# Shaping a minibinder against ribosomal protein L27

The surface we are looking at brings together both ends of the target chain and a stretch from its middle, mixing hydrophobic side chains with basic ones. It belongs to eukaryotic 60S ribosomal protein L27, a component of the large ribosomal subunit.

Here is the target: MVKFLKPNKAVVLLQGRFAGRKAVIVRSFDDGTRDRPYGHCLVAGIAKYPKKVIRKDSAKKTAKKSRVKAFIKLVNYNHIMPTRYTLDVDLKDVVSPDVLQSRDKKVTAAKETKKKLEERFKTGKNRWFFSKLRF

And here is our starting minibinder, 83 residues long: MEIDFTIKVSKEQRKKVKRFAKEFLELFFEKDEIKYYEVIPDPENEGRARLRLYVKKDDDEEDDELKKIFIKKFLSVLEEVLK

Computed backbone of the complex, before any changes:
């Protein structure tokens, strides 16, 4: 389990408000911490997925459809499942455990995460990450 | 390697389960690793579906056991997400 739960690994959340959502591991705590004495990790994920963009959409409509809403959360290893993919978006400078201690820091980190994810989506790379699991 | 799992879904939801399982399996396995999968009615329980998954056996038995655990966790969550 632990060998599959490294930074940049893409995961699917299995529990909580964001169950079924895709996220990327930013930092792992394999041995836990004082407050959480179990394996857990800091993830950044997609709360609201971008819409499909087509060639005939205007630039303004394309920008609107490309919006992403991000979330940042500490999750128990038992509540995530690793995928075979990695996502190499650099989030270490904007996402840390410390931002979860303050609402203002959490909002700022989520906005920066949103920006980086939107930039990646617009490149057309990692389409598997930006696709909602459908029923 | 064979994974056999039963989930509680309605007959209507079987197509949704199959589509969801396909999308999920593509996140976990490459196409050449999946030999076969099916979602069929559970013959013993009308309100349940049976998933069979046949994948390439890994040389590392520990990795195969981890994959089984992940897939079973996924299928348990699938029942909750479908509700």
């Amino acid at each position: 389990m632990v060998k599959f739960l490294k930074p940049n690994k893409a995961v699917v959340l299995l529990q909580g408000r964001f169950a079924g959502r895709k996220a990327v591991i930013v930092r792992s705590f394999d041995d836990g911490t004082r407050d959480r004495p179990y394996g857990h990790c800091l993830v950044a994920g997609i709360a609201k997925y971008p819409k499909k963009v087509i060639r005939k959409d205007s630039a303004k409509k394309t920008a609107k459809k490309s919006r992403v809403k991000a979330f940042i959360k500490l999750v128990n290893y038992n509540h995530i499942m690793p995928t075979r993919y990695t996502l190499d978006v650099d989030l270490k400078d904007v996402v840390s455990p410390d931002v979860l201690q303050s609402r203002d820091k959490k909002v700022t980190a989520a906005k920066e995460t949103k920006k980086k994810l939107e930039e990646r989506f617009k490149t057309g790379k990692n389409r598997w990450f930006f696709s909602k699991l459908r029923f | 390697m064979e994974i056999d799992f039963t989930i509680k879904v309605s007959k209507e939801q079987r197509k949704k389960v199959k589509r969801f399982a396909k999308e999920f399996l593509e996140l976990f396995f490459e196409k050449d690793e999946i030999k076969y999968y099916e979602v069929i009615p559970d013959p013993e329980n009308e309100g349940r579906a049976r998933l069979r998954l046949y994948v390439k056996k890994d040389d590392d038995e520990e990795d195969d056991e981890l994959k089984k655990i992940f897939i079973k966790k996924f299928l348990s969550v699938l029942e909750e997400v479908l509700k």

Every structure and every change in binding we discuss is computed, not measured. The starting design has no reliably predicted position on the target, and it is our first running best.

## Trial 1: R19->W

With R19->W, predicted affinity is compromised. This trades a charge in the binder's first helix for a large aromatic ring. Neither version docks convincingly, so contacts cannot tell us why, and we keep the start.

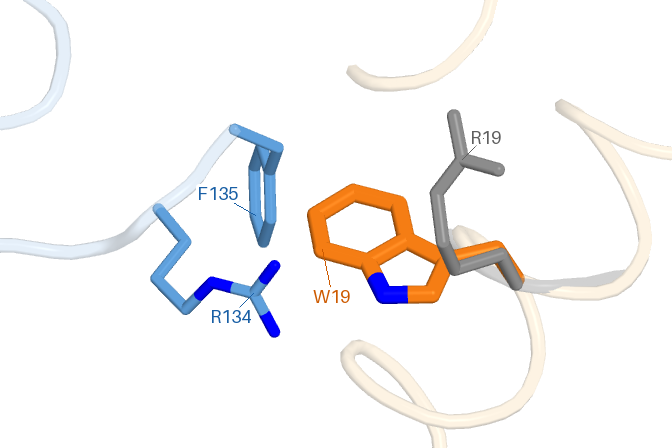
R19->W near target R134 and F135, with the old binder laid onto the new pose, the old side chain gray, the new orange and target residues blue. Here and below, any dashes link polar atoms that lie close in one sampled model; the text follows the consensus of the predictions, so the two can differ.

## Trial 2: E23->Y and L66->A

Carrying E23->Y and L66->A, the binder is predicted to be impaired relative to the running best. The first helix loses an acid and the second a hydrophobic side chain, but we have no dependable interface to inspect. Both are dropped.

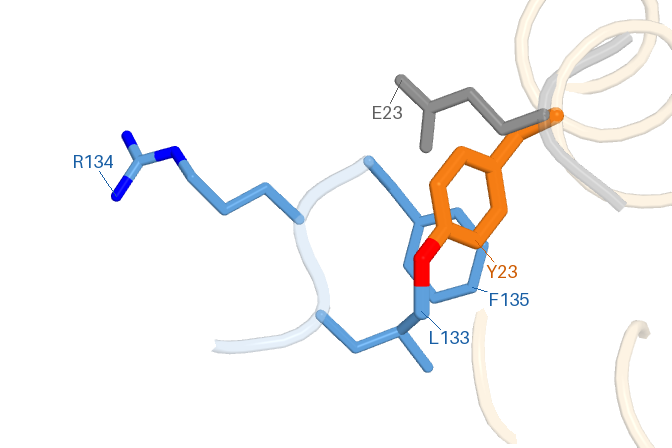
E23->Y near target L133, R134 and F135, with the old binder laid onto the new pose.

## Trial 3: F29->W and F70->L

With F29->W and F70->L, the binder is expected to bind about as well as the running best. A loop ring grows and a second-helix ring becomes aliphatic, yet the placement remains uncertain. We keep neither.

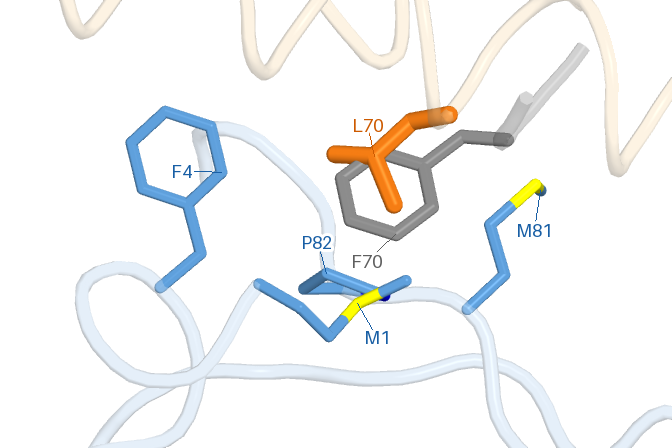
F70->L near target M1, F4, M81 and P82.

## Trial 4: L27->Q, F28->W and F70->L

We now combine L27->Q, F28->W and F70->L, and predicted affinity falls. The first helix gains a polar group beside a bulkier ring. Without a settled pose we cannot assign blame, and the start stands.

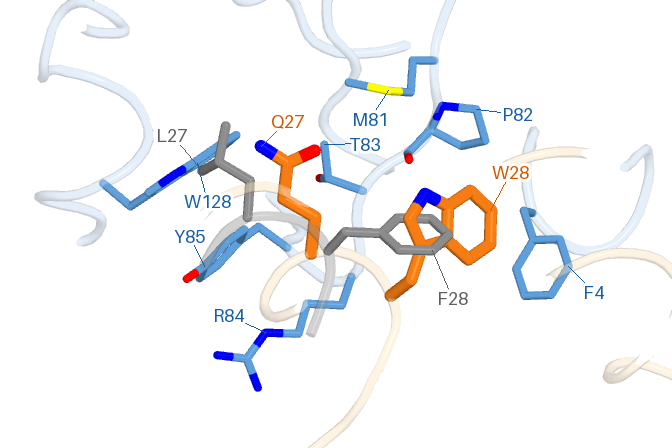
L27->Q and F28->W near target F4, M81 to Y85, and W128.

## Trial 5: F24->M and E26->Q

For F24->M with E26->Q, predicted affinity is essentially unaltered. Removing a ring and a charge from the first helix still yields no clear docking, so we leave both behind.

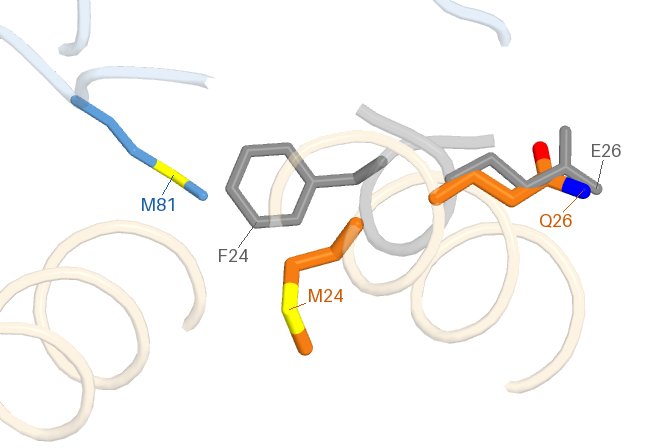
E26->Q and F24->M with target M81.

## Trial 6: F29->W and K73->R

Carrying F29->W and K73->R, the binder is greatly improved in predicted binding. Now we have a well-defined pose. Binder W29 makes a backbone hydrogen bond to target R84. Binder R73 lies against target L14 and M81 and hydrogen-bonds to the backbone of Y77 and I80.

Arginine's flat guanidinium group can reach several acceptors at once, which plausibly helps fix the pose. F29->W also appeared in the neutral third trial, hinting at the arginine, but neither is tested alone. Both enter the running best.

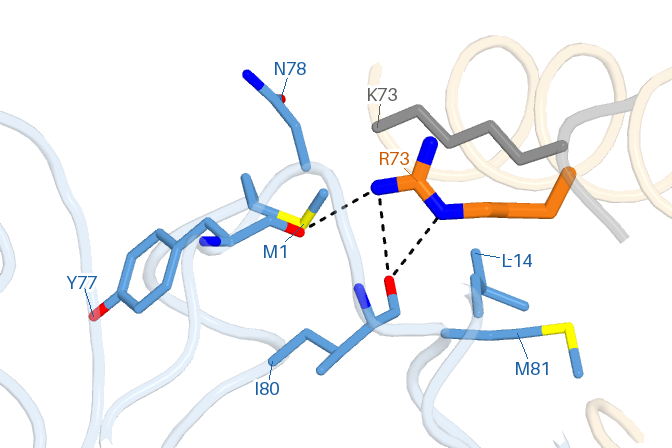
K73->R with target M1, L14, Y77, N78, I80 and M81.

## Trial 7: F28->V

With F28->V, the binder is expected to be far weaker than the running best. Binder F28 rests on target M81, and with valine the whole pose becomes uncertain. A short, branched side chain may fail to reach the methionine, and it suits a helix less well. F28 stays.

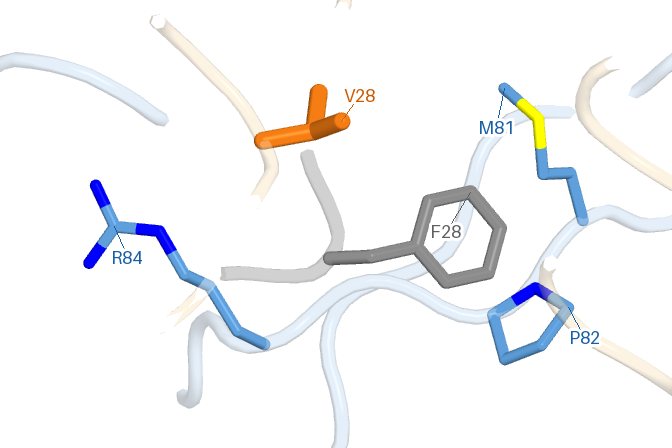
F28->V near target M81, P82 and R84, with the variant laid onto the earlier design's pose.

## Trial 8: E80->R

We make E80->R, and predicted affinity rises. In the second helix, the glutamate has no lasting contact, whereas the arginine just grazes target A19 and G20. Elsewhere, binder E23 settles against target R134. So light a touch hardly explains the gain, though arginine's reach may help. We carry R80 forward.

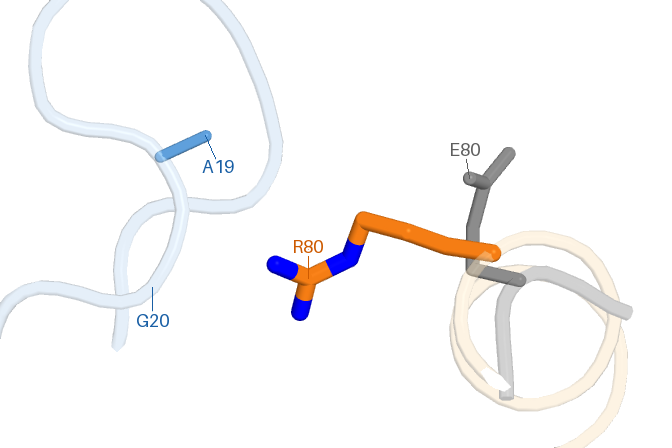
E80->R with target A19 and G20.

## Trial 9: V55->L, F70->Y and V77->F

For V55->L, F70->Y and V77->F together, predicted affinity is reduced. Binder position 55, in a strand, has no persistent contact either way. Y70 gains target F4 and P82, and F77 adds L14, A19 and G20 to the valine's contact with F135.

The pose shifts, and among other changes binder F24 leaves target M81. More contact at the substituted sites evidently does not guarantee a better design. We discard all three.

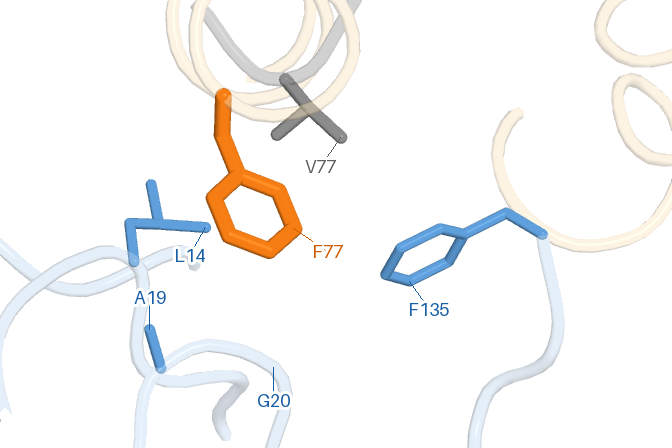
V77->F with target L14, A19, G20 and F135.

## Trial 10: E30->A, L66->F and R80->I

Carrying E30->A, L66->F and R80->I, the binder is severely impaired in predicted binding. Binder A30 only brushes target R84, where the glutamate sat snugly. F66 meets target F4 as leucine did, and I80 skims L14 instead of A19 and G20. Binder L27 also loses target F135.

Removing an acid beside an arginine may be costly, but we cannot separate the three effects. None is kept.

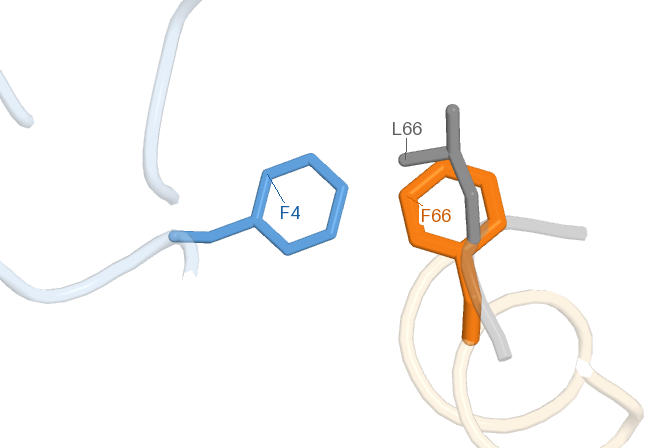
L66->F with target F4.

## Trial 11: F24->W

With F24->W, the binder is expected to be much weaker than the running best. The tryptophan keeps phenylalanine's contacts with target M81 and F135 and adds L14. But notice the neighbor: binder L27 loses both M81 and F135. The larger ring seems to crowd it out, so F24 stays.

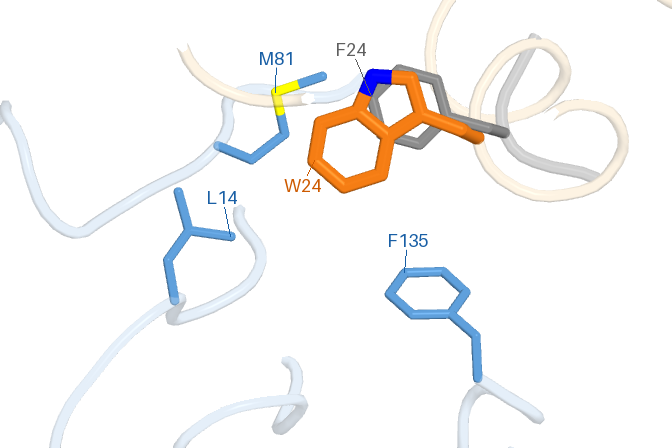
F24->W with target L14, M81 and F135.

## Trial 12: E23->M and L27->V

We introduce E23->M and L27->V, and predicted affinity falls sharply. Beforehand, binder E23 lies against target R134 and F135, while L27 nestles among M81, T83, W128 and F135 and hydrogen-bonds to R84, backbone to backbone. Afterward, no reliable pose remains. Either the lost charge or the shorter side chain could be responsible, and we keep neither.

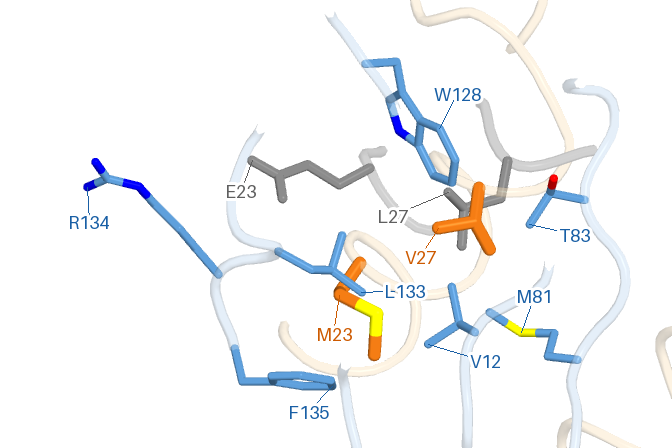
L27->V and E23->M with target V12, M81, T83, W128, L133, R134 and F135.

## Trial 13: F70->Y

For F70->Y alone, predicted affinity is badly compromised. Binder F70 has no consistent target contact here, yet one added hydroxyl leaves the docking unresolved. The contacts do not explain this, and F70 stays.

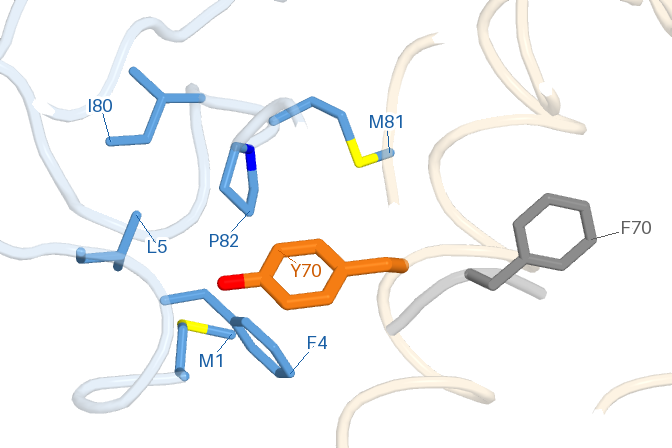
F70->Y near target M1, F4, L5, I80, M81 and P82.

## Trial 14: E26->G, F28->M and V77->F

Carrying E26->G, F28->M and V77->F, the binder is improved in predicted binding over the running best. Binder G26 preserves the backbone hydrogen bond to target R84, which needs no side chain. M28 still rests on target M81, suggesting that a long hydrophobic chain can replace the ring. F77 now spans target L14, A19 and F135.

The pose shifts: binder F20 reaches target R134, and E23 meets L133 and hydrogen-bonds to the backbone of R134. F77 also featured in the unfavorable ninth trial, so the credit belongs to the combination. All three are carried forward.

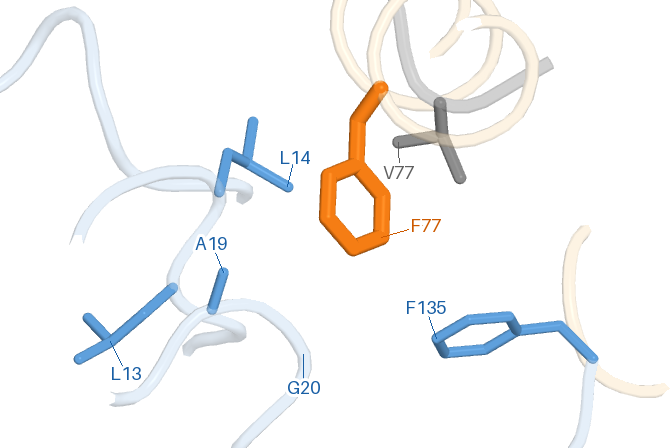
V77->F with target L13, L14, A19, G20 and F135.

## Trial 15: E23->M and F70->Y

With E23->M and F70->Y, the binder is expected to be far weaker than the running best. Binder M23 touches target L133 and F135 but cannot reproduce glutamate's salt bridge and hydrogen bond with R134. Binder F70 by now sits against target M1, F4, M81 and P82, and tyrosine retains only F4 and P82. Both losses plausibly matter, and both substitutions go.

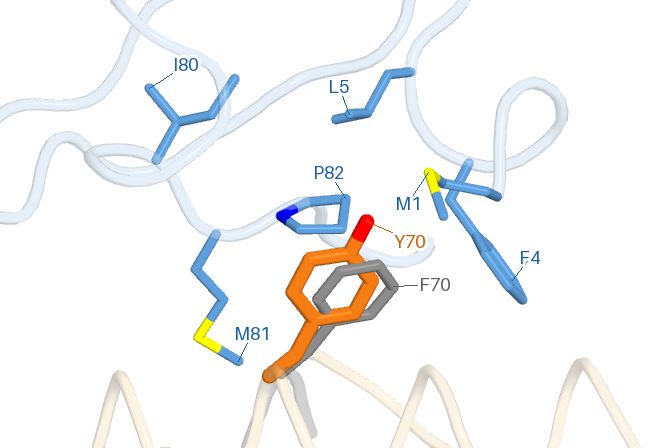
F70->Y with target M1, F4, L5, I80, M81 and P82.

## Trial 16: L27->V and L66->E

We pair L27->V with L66->E, and predicted affinity drops steeply. Binder V27 keeps most of leucine's contacts but trades target L133 for Y85. E66 stays against target M1 and F4 and gains a hydrogen bond to the M1 backbone, though a charge probably sits poorly between these greasy side chains. Binder E23 also loses its hydrogen bond to target R134. We keep neither.

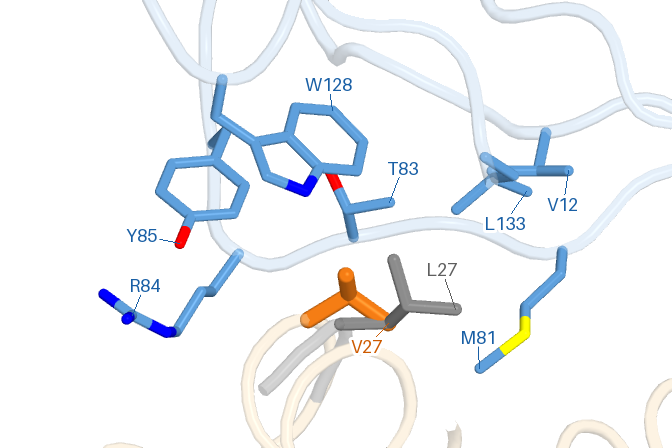
L27->V with target V12, M81, T83, R84, Y85, W128 and L133.

## Trial 17: L27->V, E30->T and F70->Y

For L27->V, E30->T and F70->Y, predicted affinity is heavily compromised. Binder V27 again loses target L133, and T30 touches R84 without glutamate's charge. Y70 hydrogen-bonds to the backbone of target M1 but gives up M81. Binder E23, though unchanged, loses both polar links to target R134, a plausible part of the cost. The running best stands.

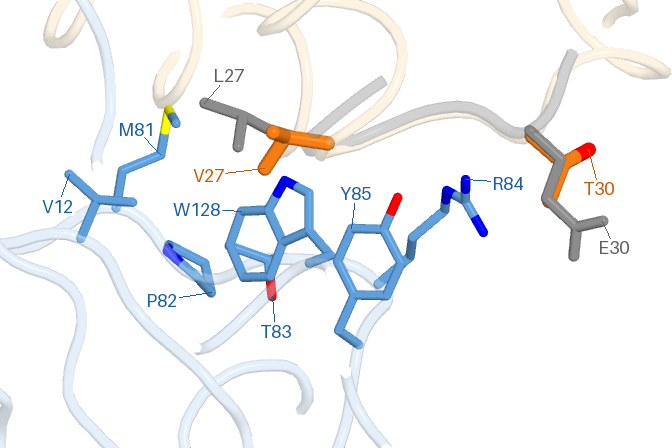
L27->V and E30->T with target V12, M81 to Y85, and W128.

## What this target wants

The overall best comes from trial 14: MEIDFTIKVSKEQRKKVKRFAKEFLGLMWEKDEIKYYEVIPDPENEGRARLRLYVKKDDDEEDDELKKIFIKRFLSFLERVLK

It carries E26->G, F28->M, F29->W, K73->R, V77->F and E80->R. It is predicted to bind far better than the start, with a well-defined interface.

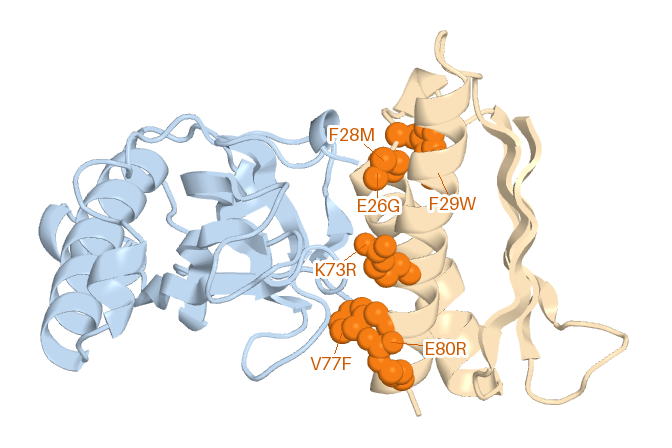
The final complex, with the target pale blue, the binder pale orange and side chains that differ from the start as orange spheres.

The predictions favor hydrophobic cover from two helices. On the first, binder L27 fits among target M81, T83, W128 and L133, F24 meets F135, and position 28 needs enough length to reach M81. On the second, binder L66 and F70 cover target M1 and F4, while F74 and F77 meet L14, and F77, L78, V81 and L82 gather around F135.

They also favor well-placed polar anchors. Binder positions 26, 27 and 29 make backbone hydrogen bonds with target R84. Binder acids E23, E30 and D63 face target R134, R84 and K3, respectively, and binder R73 and R80 hydrogen-bond to the target backbone at Y77 and L14.

The clearest things to avoid, each tested alone, are tryptophan at binder position 24, valine at 28 and tyrosine at 70. Replacing E23, L27, E30 or L66 also fares poorly, though always alongside other substitutions. Overall, the predictions favor side chains that fit without displacing their neighbors over those that simply touch more of the target.